# Reshaping a nanobody against a LuxR family regulator

A tryptophan sits on a helix of the LuxR family transcriptional regulator from Pseudomonas endophytica, among a mix of greasy and charged neighbors. This is the surface our nanobody faces. Nothing here comes from an experiment: the structures and all effects on binding are computed.

The target, possibly one domain of the protein: MHQPQSVTSGQSTRRTKQIQNSEISVSAIKLTPKEKEVLAWGAMGKTSWEIALILKCTESGVNFHFGNIRHKFGVSSRASALIKATALGLVTPY

The starting nanobody: DVQLQASGGGSVQAGGSLRLSCVASQNISGIDLFGWYRQVPGSQRERVALIYKGSTKYAGSVEGRFTISRDNAKNSIYLQMNNLKPEDSAVYYCRASDRRSYWGQGTQVTVSS

This is the structural model for those sequences.
Amino acid sequence: MHQPQSVTSGQSTRRTKQIQNSEISVSAIKLTPKEKEVLAWGAMGKTSWEIALILKCTESGVNFHFGNIRHKFGVSSRASALIKATALGLVTPY
Amino acid sequence: DVQLQASGGGSVQAGGSLRLSCVASQNISGIDLFGWYRQVPGSQRERVALIYKGSTKYAGSVEGRFTISRDNAKNSIYLQMNNLKPEDSAVYYCRASDRRSYWGQGTQVTVSS
């Protein structure tokens, strides 16, 4: 006659979003402002080289942001990240 | 929507110059990104030059030799190619991009040694 459930209630809901990053990537992905810009241009079919010119940064910097995006989405390719972003309503692809 | 027509290709000896033109069927003042790409048979299309709102970027292999420019009044994008090398031989394509991507028909550049 034990196993209280009090520890798992309200706090678990808010902390689960922050603590279980691998699972919340499906329901609540947090992109930085730069990652949002890079993703939006990528969804419009721009290459990293083109995005670098548009955003006045290096191509390596653009690729770094796409790497972070892939990690946050739990995918291994930019194409998969764009598909997932579209399915999640984060971008409108061309 | 936007149709692009590239021209100005041809045959030239190494060290020579060519100027490619890309004429759009519509007013280009609302399109901010233009570029030139090139392709040899059996290879992927590779980047050459970009222009965005007056800023330019070049592939390292052509930097200092090629110049991209745009002339909104003539609805045209240009690629001035100087000091041409046999490695520059390819079909050259122009590209315009806003929310959509538009490609021109290619123009052949052949540089003989």

Numbering runs sequentially along each chain, without an antibody scheme. At the start, binder L50, Y52 and K57 in the CDR2 loop cover target W49, L53 and I54. Binder L33 in CDR1 lies against target K46 and E50, while R95 in CDR3 and R47 in the framework form salt bridges with target E50 and E59, respectively. Each mutant is made from, and compared with, the best design so far: the incumbent.

## S55V and K57Y

With S to V at position 55 and K to Y at position 57, predicted affinity decreases sharply. In CDR2, the serine grazes target L53 and the lysine lies along W49 and L53. The mutant has no reliable modelled placement, so its contacts are unknown. A rigid ring may fit poorly where a flexible chain lay.

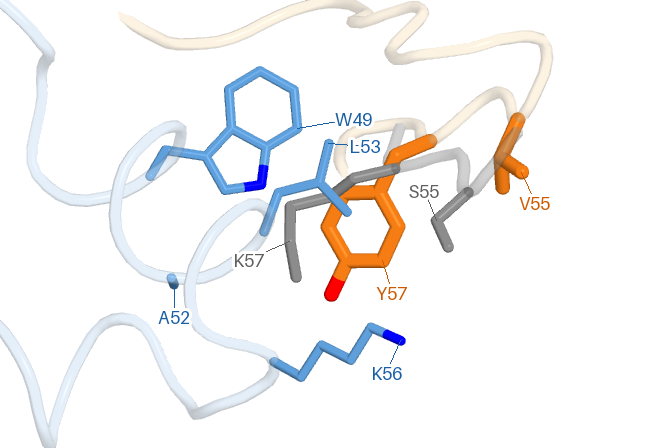
K57Y and S55V near target W49, A52, L53 and K56, with old side chains gray, new ones orange and target residues blue. Here and below, any dashes link polar atoms that lie close in one sampled model; only those that persist from model to model count as bonds in the text.

## L33V, Y52F and Y58K

L to V at position 33, Y to F at position 52 and Y to K at position 58 leave predicted affinity about the same. Phenylalanine keeps tyrosine's contacts with target L53 and I54, valine adds I54, and position 58 stays peripheral. Binder D32 gains a salt bridge to target K46, while binder Y37 loses its hydrogen bond to target E50. Gains and losses may cancel, and the incumbent stays.

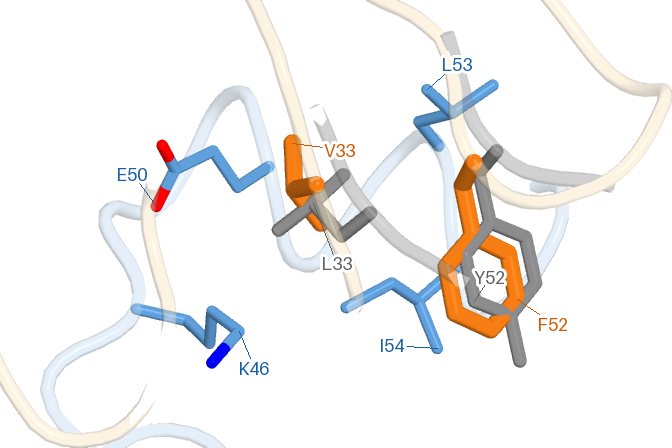
L33V and Y52F beside target K46, E50, L53 and I54.

## K57Y, A59L and S97W

Combining K to Y at position 57, A to L at position 59 and S to W at position 97 is computed to be highly unfavorable. No dependable complex emerges. Each replacement adds bulk, and tryptophan removes the CDR3 hydroxyl that hydrogen bonds to target K46, so crowding is a plausible cause.

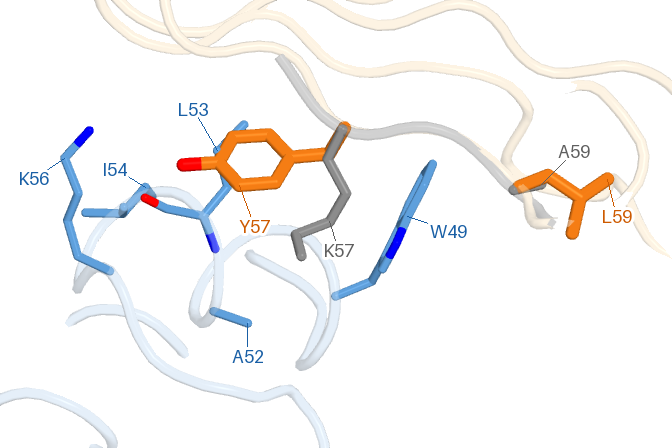
K57Y and A59L overlaid on the incumbent's pose, near target W49 and L53.

## L33I and S55G

The mutant with L to I at position 33 and S to G at position 55 is predicted to bind more weakly. Isoleucine keeps target K46 and E50 and adds I54, while glycine, like serine, only skims L53. These contacts do not explain the decline.

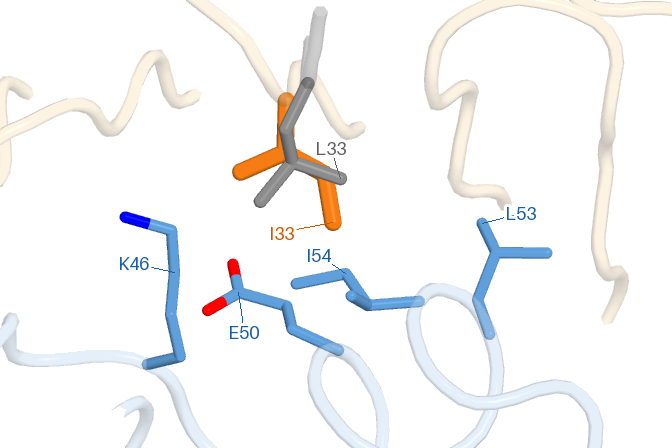
L33I among target K46, E50, L53 and I54.

## I51V and D98N

I to V at position 51 and D to N at position 98 are computed to be roughly neutral, and neither is kept. Position 51 hardly meets the target. Position 98 hydrogen bonds to target K46 through the backbone, an interaction that survives the loss of the side chain's charge.

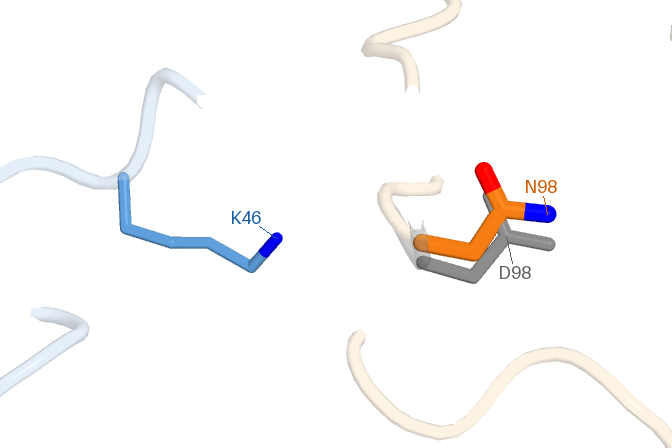
D98N next to target K46.

## L33V and Y58N

Predicted affinity increases with L to V at position 33 and Y to N at position 58, making this the incumbent. Valine again reaches target I54, the binder's D32 salt bridge appears, and its Y37 hydrogen bond goes. Binder R99 also meets target Y94, while the asparagine only brushes W49. The earlier valine mutant was neutral, so valine alone cannot take the credit; the residues at 52 and 58 may matter too.

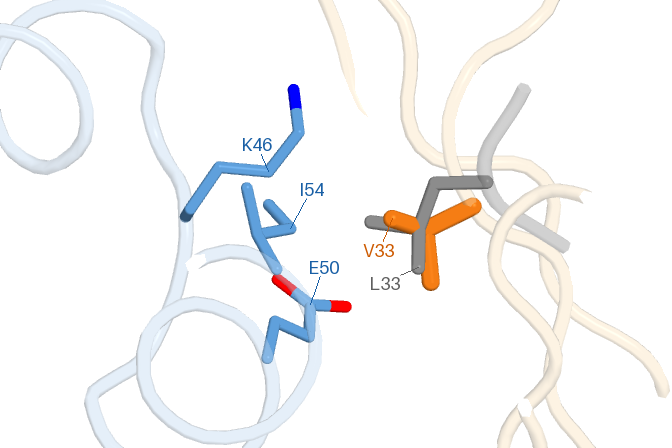
L33V facing target K46, E50 and I54.

## Y52G, S55W and A59Y

Y to G at position 52, S to W at position 55 and A to Y at position 59 are expected to reduce affinity greatly. The binder can no longer be placed with confidence. Glycine deletes the ring covering target L53 and I54, and new rings at the edge of the interface apparently do not compensate.

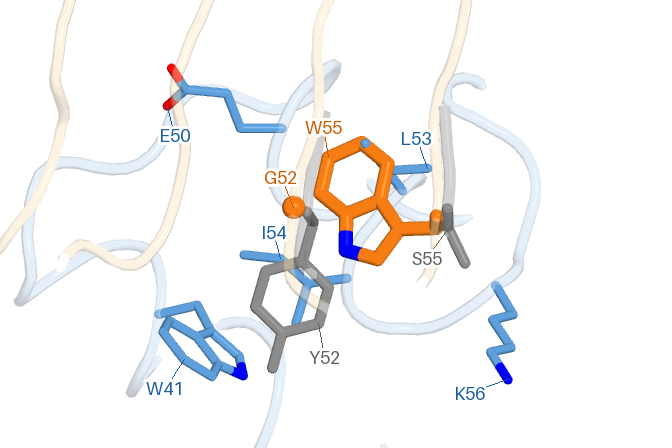
S55W and Y52G superimposed on the incumbent's pose, near target L53, I54 and K56.

## D32E, L50H and S97I

A steep decrease in predicted affinity follows D to E at position 32, L to H at position 50 and S to I at position 97. In the incumbent, the aspartate pairs with target K46 and the leucine nestles against W49, E50 and L53. Polar histidine may suit that largely oily spot poorly, but the mutant's arrangement is too uncertain to tell.

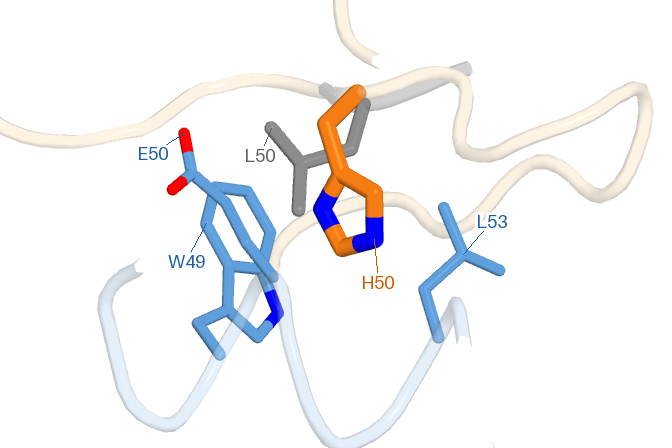
L50H laid onto the incumbent's pose, with target W49, E50 and L53.

## V33T and L50Q

Together, V to T at position 33 and L to Q at position 50 are computed to be unfavorable. Threonine hydrogen bonds to target K46 but lets go of I54. Glutamine bonds to the backbone of target W49 but no longer rests on E50. Burying polar groups means stripping away their water, a cost the new bonds may not repay.

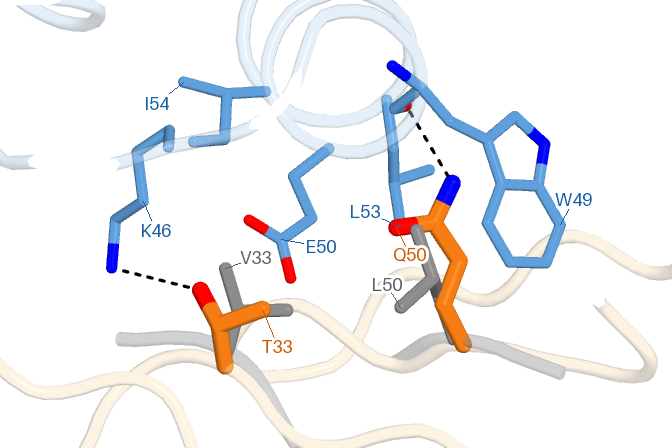
L50Q and V33T against target K46, W49, E50, L53 and I54.

## L50R and A59R

With L to R at position 50 and A to R at position 59, the nanobody is predicted to bind far more weakly. There is no trustworthy structure to inspect. Although target E50 is nearby, arginine probably brings too much length and charge to leucine's place beside target W49 and L53.

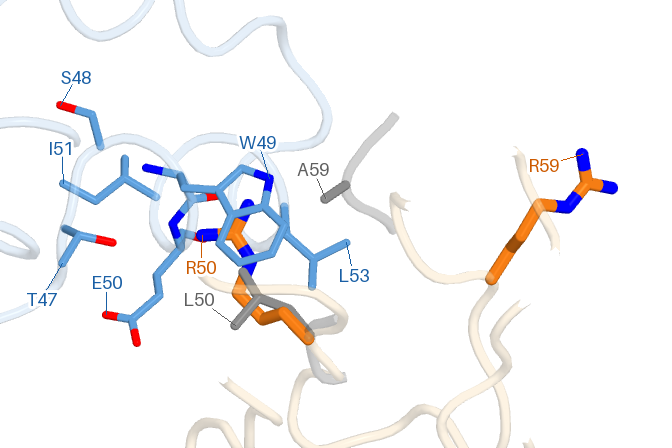
L50R and A59R overlaid on the incumbent's pose, around target W49, E50 and L53.

## K57R and D98S

K to R at position 57 and D to S at position 98 are expected to enhance affinity, and both carry forward. Where lysine lay on target W49 and L53, arginine lies on A52 and L53 and hydrogen bonds to the backbone of target C57. Serine preserves the backbone bond to target K46. Arginine's longer reach and hydrogen-bonding tip offer the likelier explanation, though it is not tested alone.

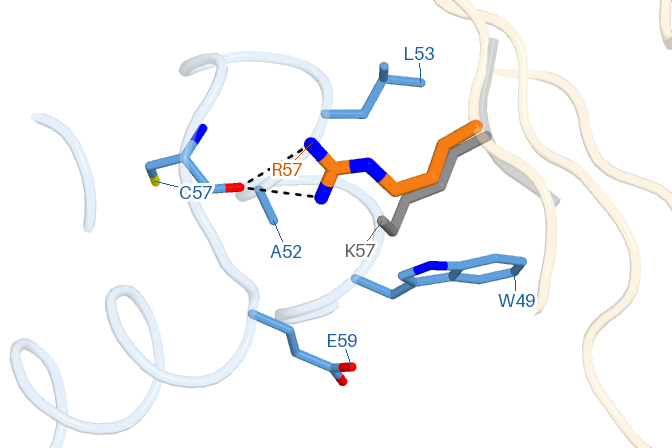
K57R among target W49, A52, L53, C57 and E59.

## Y52L and R95I

Predicted affinity decreases heavily with Y to L at position 52 and R to I at position 95. The mutant finds no convincing orientation. Isoleucine cannot reproduce arginine's salt bridge to target E50, and leucine may cover target L53 and I54 less well than a broad ring.

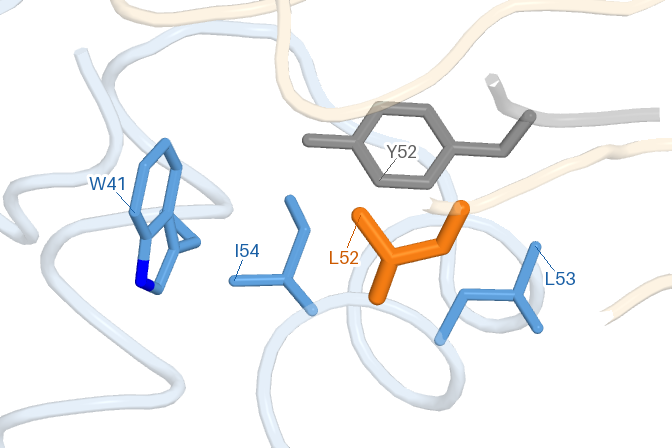
Y52L near target W41, L53 and I54.

## G30S, G54D and R95K

The mutant carrying G to S at position 30, G to D at position 54 and R to K at position 95 is predicted to bind more tightly and becomes the incumbent. Lysine retains the salt bridge to target E50, and binder S97 settles against target K46. Positions 30 and 54 make no lasting target contact before or after. Replacing glycines might steady the loops, but the contacts leave the cause open.

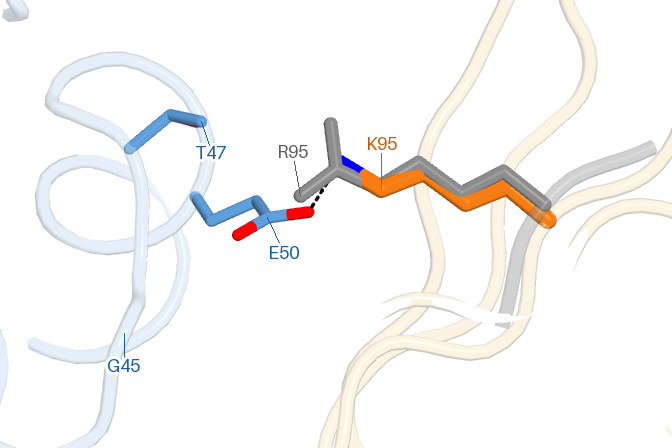
R95K beside target G45, T47 and E50.

## Y52D, S55R and R57K

Y to D at position 52, S to R at position 55 and R to K at position 57 are computed to be strongly unfavorable. Aspartate loses target I54, and lysine gives up the bond to target C57. The new arginine hydrogen bonds to the backbone of target L53 and I54, but sits close to the positive K56, where repulsion may offset that gain.

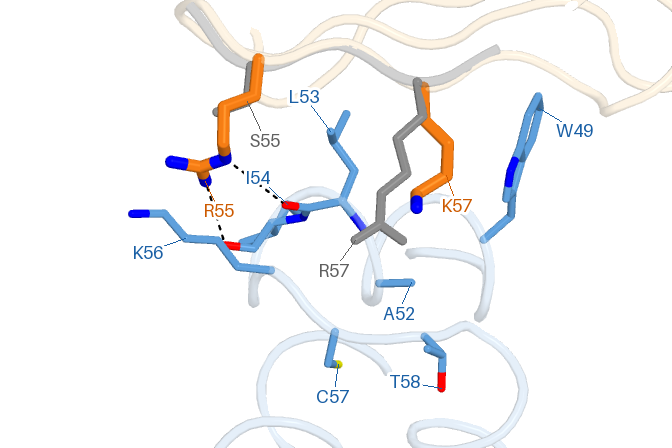
R57K and S55R near target L53, I54, K56 and C57.

## L50F and S97G

Pairing L to F at position 50 with S to G at position 97 is expected to reduce affinity substantially. The modelled complex is too uncertain to read. Glycine removes a side chain that now touches target K46 and hydrogen bonds to E50, while phenylalanine may overfill leucine's space.

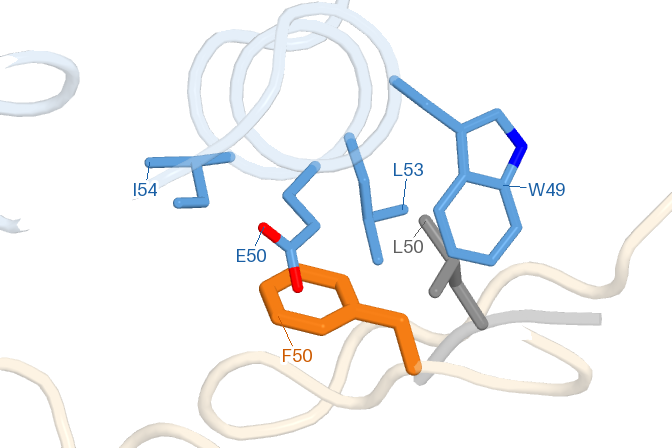
L50F with target W49, E50, L53 and I54.

## L50A, R57Y and K95N

After L to A at position 50, R to Y at position 57 and K to N at position 95, predicted affinity decreases markedly. Alanine and tyrosine each rest only on target W49, leaving L53, and the bond to target C57 disappears. Short, neutral asparagine scarcely reaches target E50. Lost packing and lost charge pairing probably both contribute.

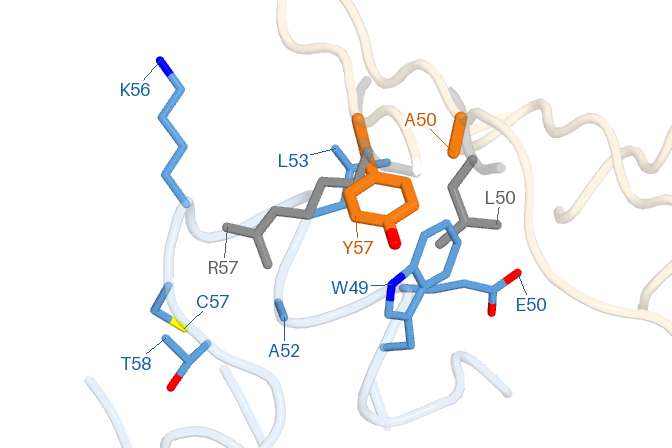
R57Y and L50A around target W49, E50, L53 and C57.

## R57W and S97D

R to W at position 57 and S to D at position 97 give a mutant predicted to bind much more weakly. It docks differently: aspartate hydrogen bonds to target S76, S77 and S80, and tryptophan just grazes I83. An acid beside target E50 could disfavor the original arrangement, as could losing arginine's bond to the target backbone.

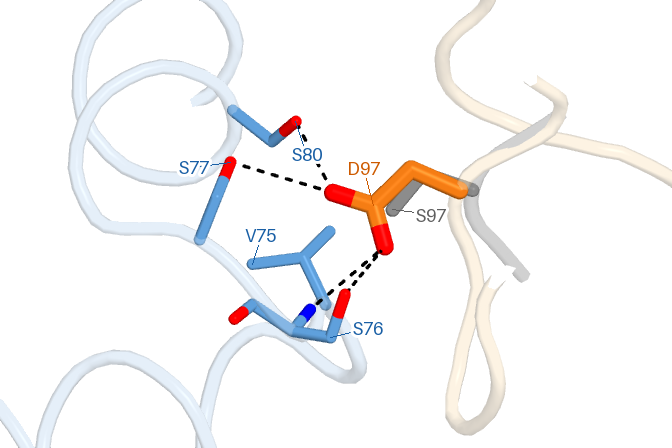
S97D near target V75, S76, S77 and S80, with the old binder laid onto the new pose.

## L50F and R99Y

L to F at position 50 with R to Y at position 99 is computed to be very unfavorable. Tyrosine keeps arginine's contact with target Y94. Phenylalanine, however, loses target L53, and binder Y37 comes away from target W49, suggesting that the larger ring disturbs a close fit.

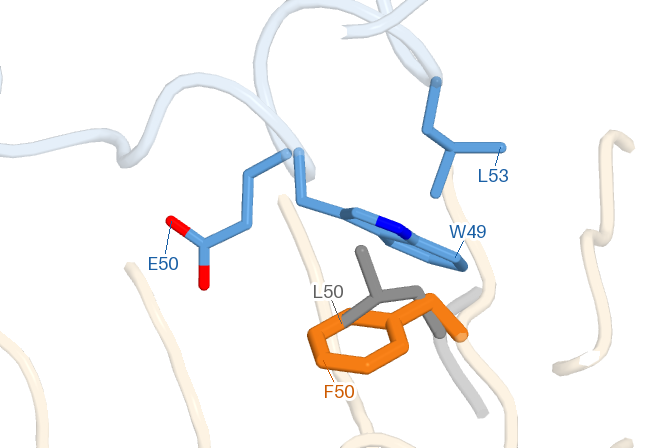
L50F against target W49, E50 and L53.

## V33Y and Y52F

A large decrease in predicted affinity accompanies V to Y at position 33 and Y to F at position 52. No clear binding mode results. Phenylalanine at 52 appeared in a neutral mutant earlier, so suspicion falls on tyrosine, which may be too big for valine's place against target E50 and I54.

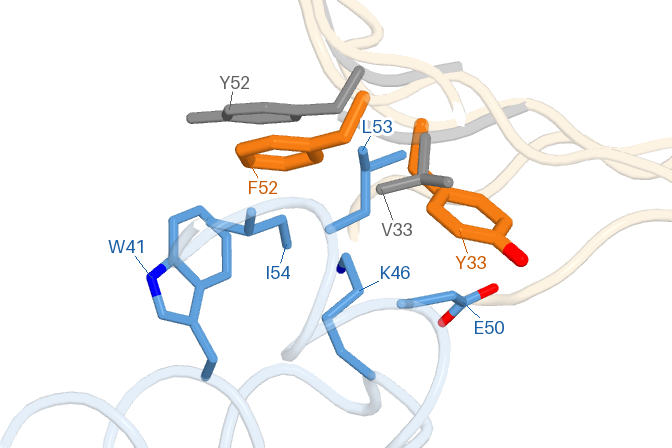
Y52F and V33Y superimposed on the incumbent's pose, near target K46, E50, L53 and I54.

## What this target wants from a binder

The best design overall is the incumbent formed by the replacements at positions 30, 54 and 95: DVQLQASGGGSVQAGGSLRLSCVASQNISSIDVFGWYRQVPGSQRERVALIYKDSTRNAGSVEGRFTISRDNAKNSIYLQMNNLKPEDSAVYYCKASSRRSYWGQGTQVTVSS

It differs from the start at S30, V33, D54, R57, N58, K95 and S98, and is predicted to bind far more tightly, with a confidently modelled interface.

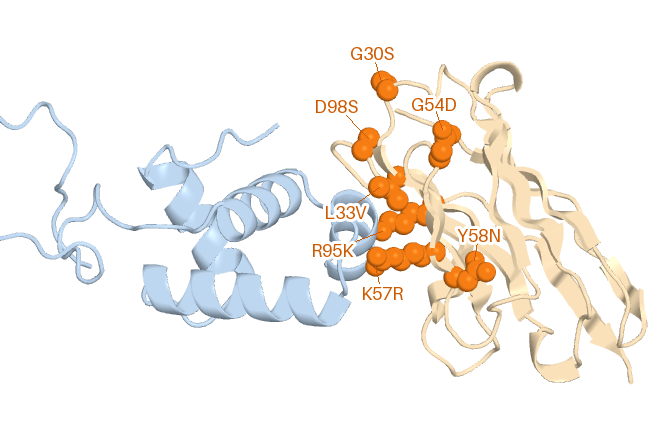
The final complex, with the target pale blue, the binder pale orange and side chains that differ from the start as orange spheres.

The predictions favor well-sized hydrophobic cover for target W49, L53 and I54: a compact valine at binder position 33, leucine at 50 and an aromatic ring at 52, supported by framework Y37 and R47. Every mutant replacing L50 fares worse, though each also carries other replacements. At binder position 57, the preference is for arginine, which both lies along the helix and bonds to the target backbone.

Around that core, the predictions favor complementary charges, pairing binder D32, K95 and R47 with target K46, E50 and E59, respectively. In CDR3, a small serine at 97 hydrogen bonds to target E50, while position 98 works through the backbone and accepts several side chains.

They disfavor polar, tiny or bulky residues at binder position 50, aromatics at 33 or 57, and losing the ring at 52 or the positive charge at 95. Mutants that trade hydrophobic contact for extra hydrogen bonds are predicted to bind more weakly.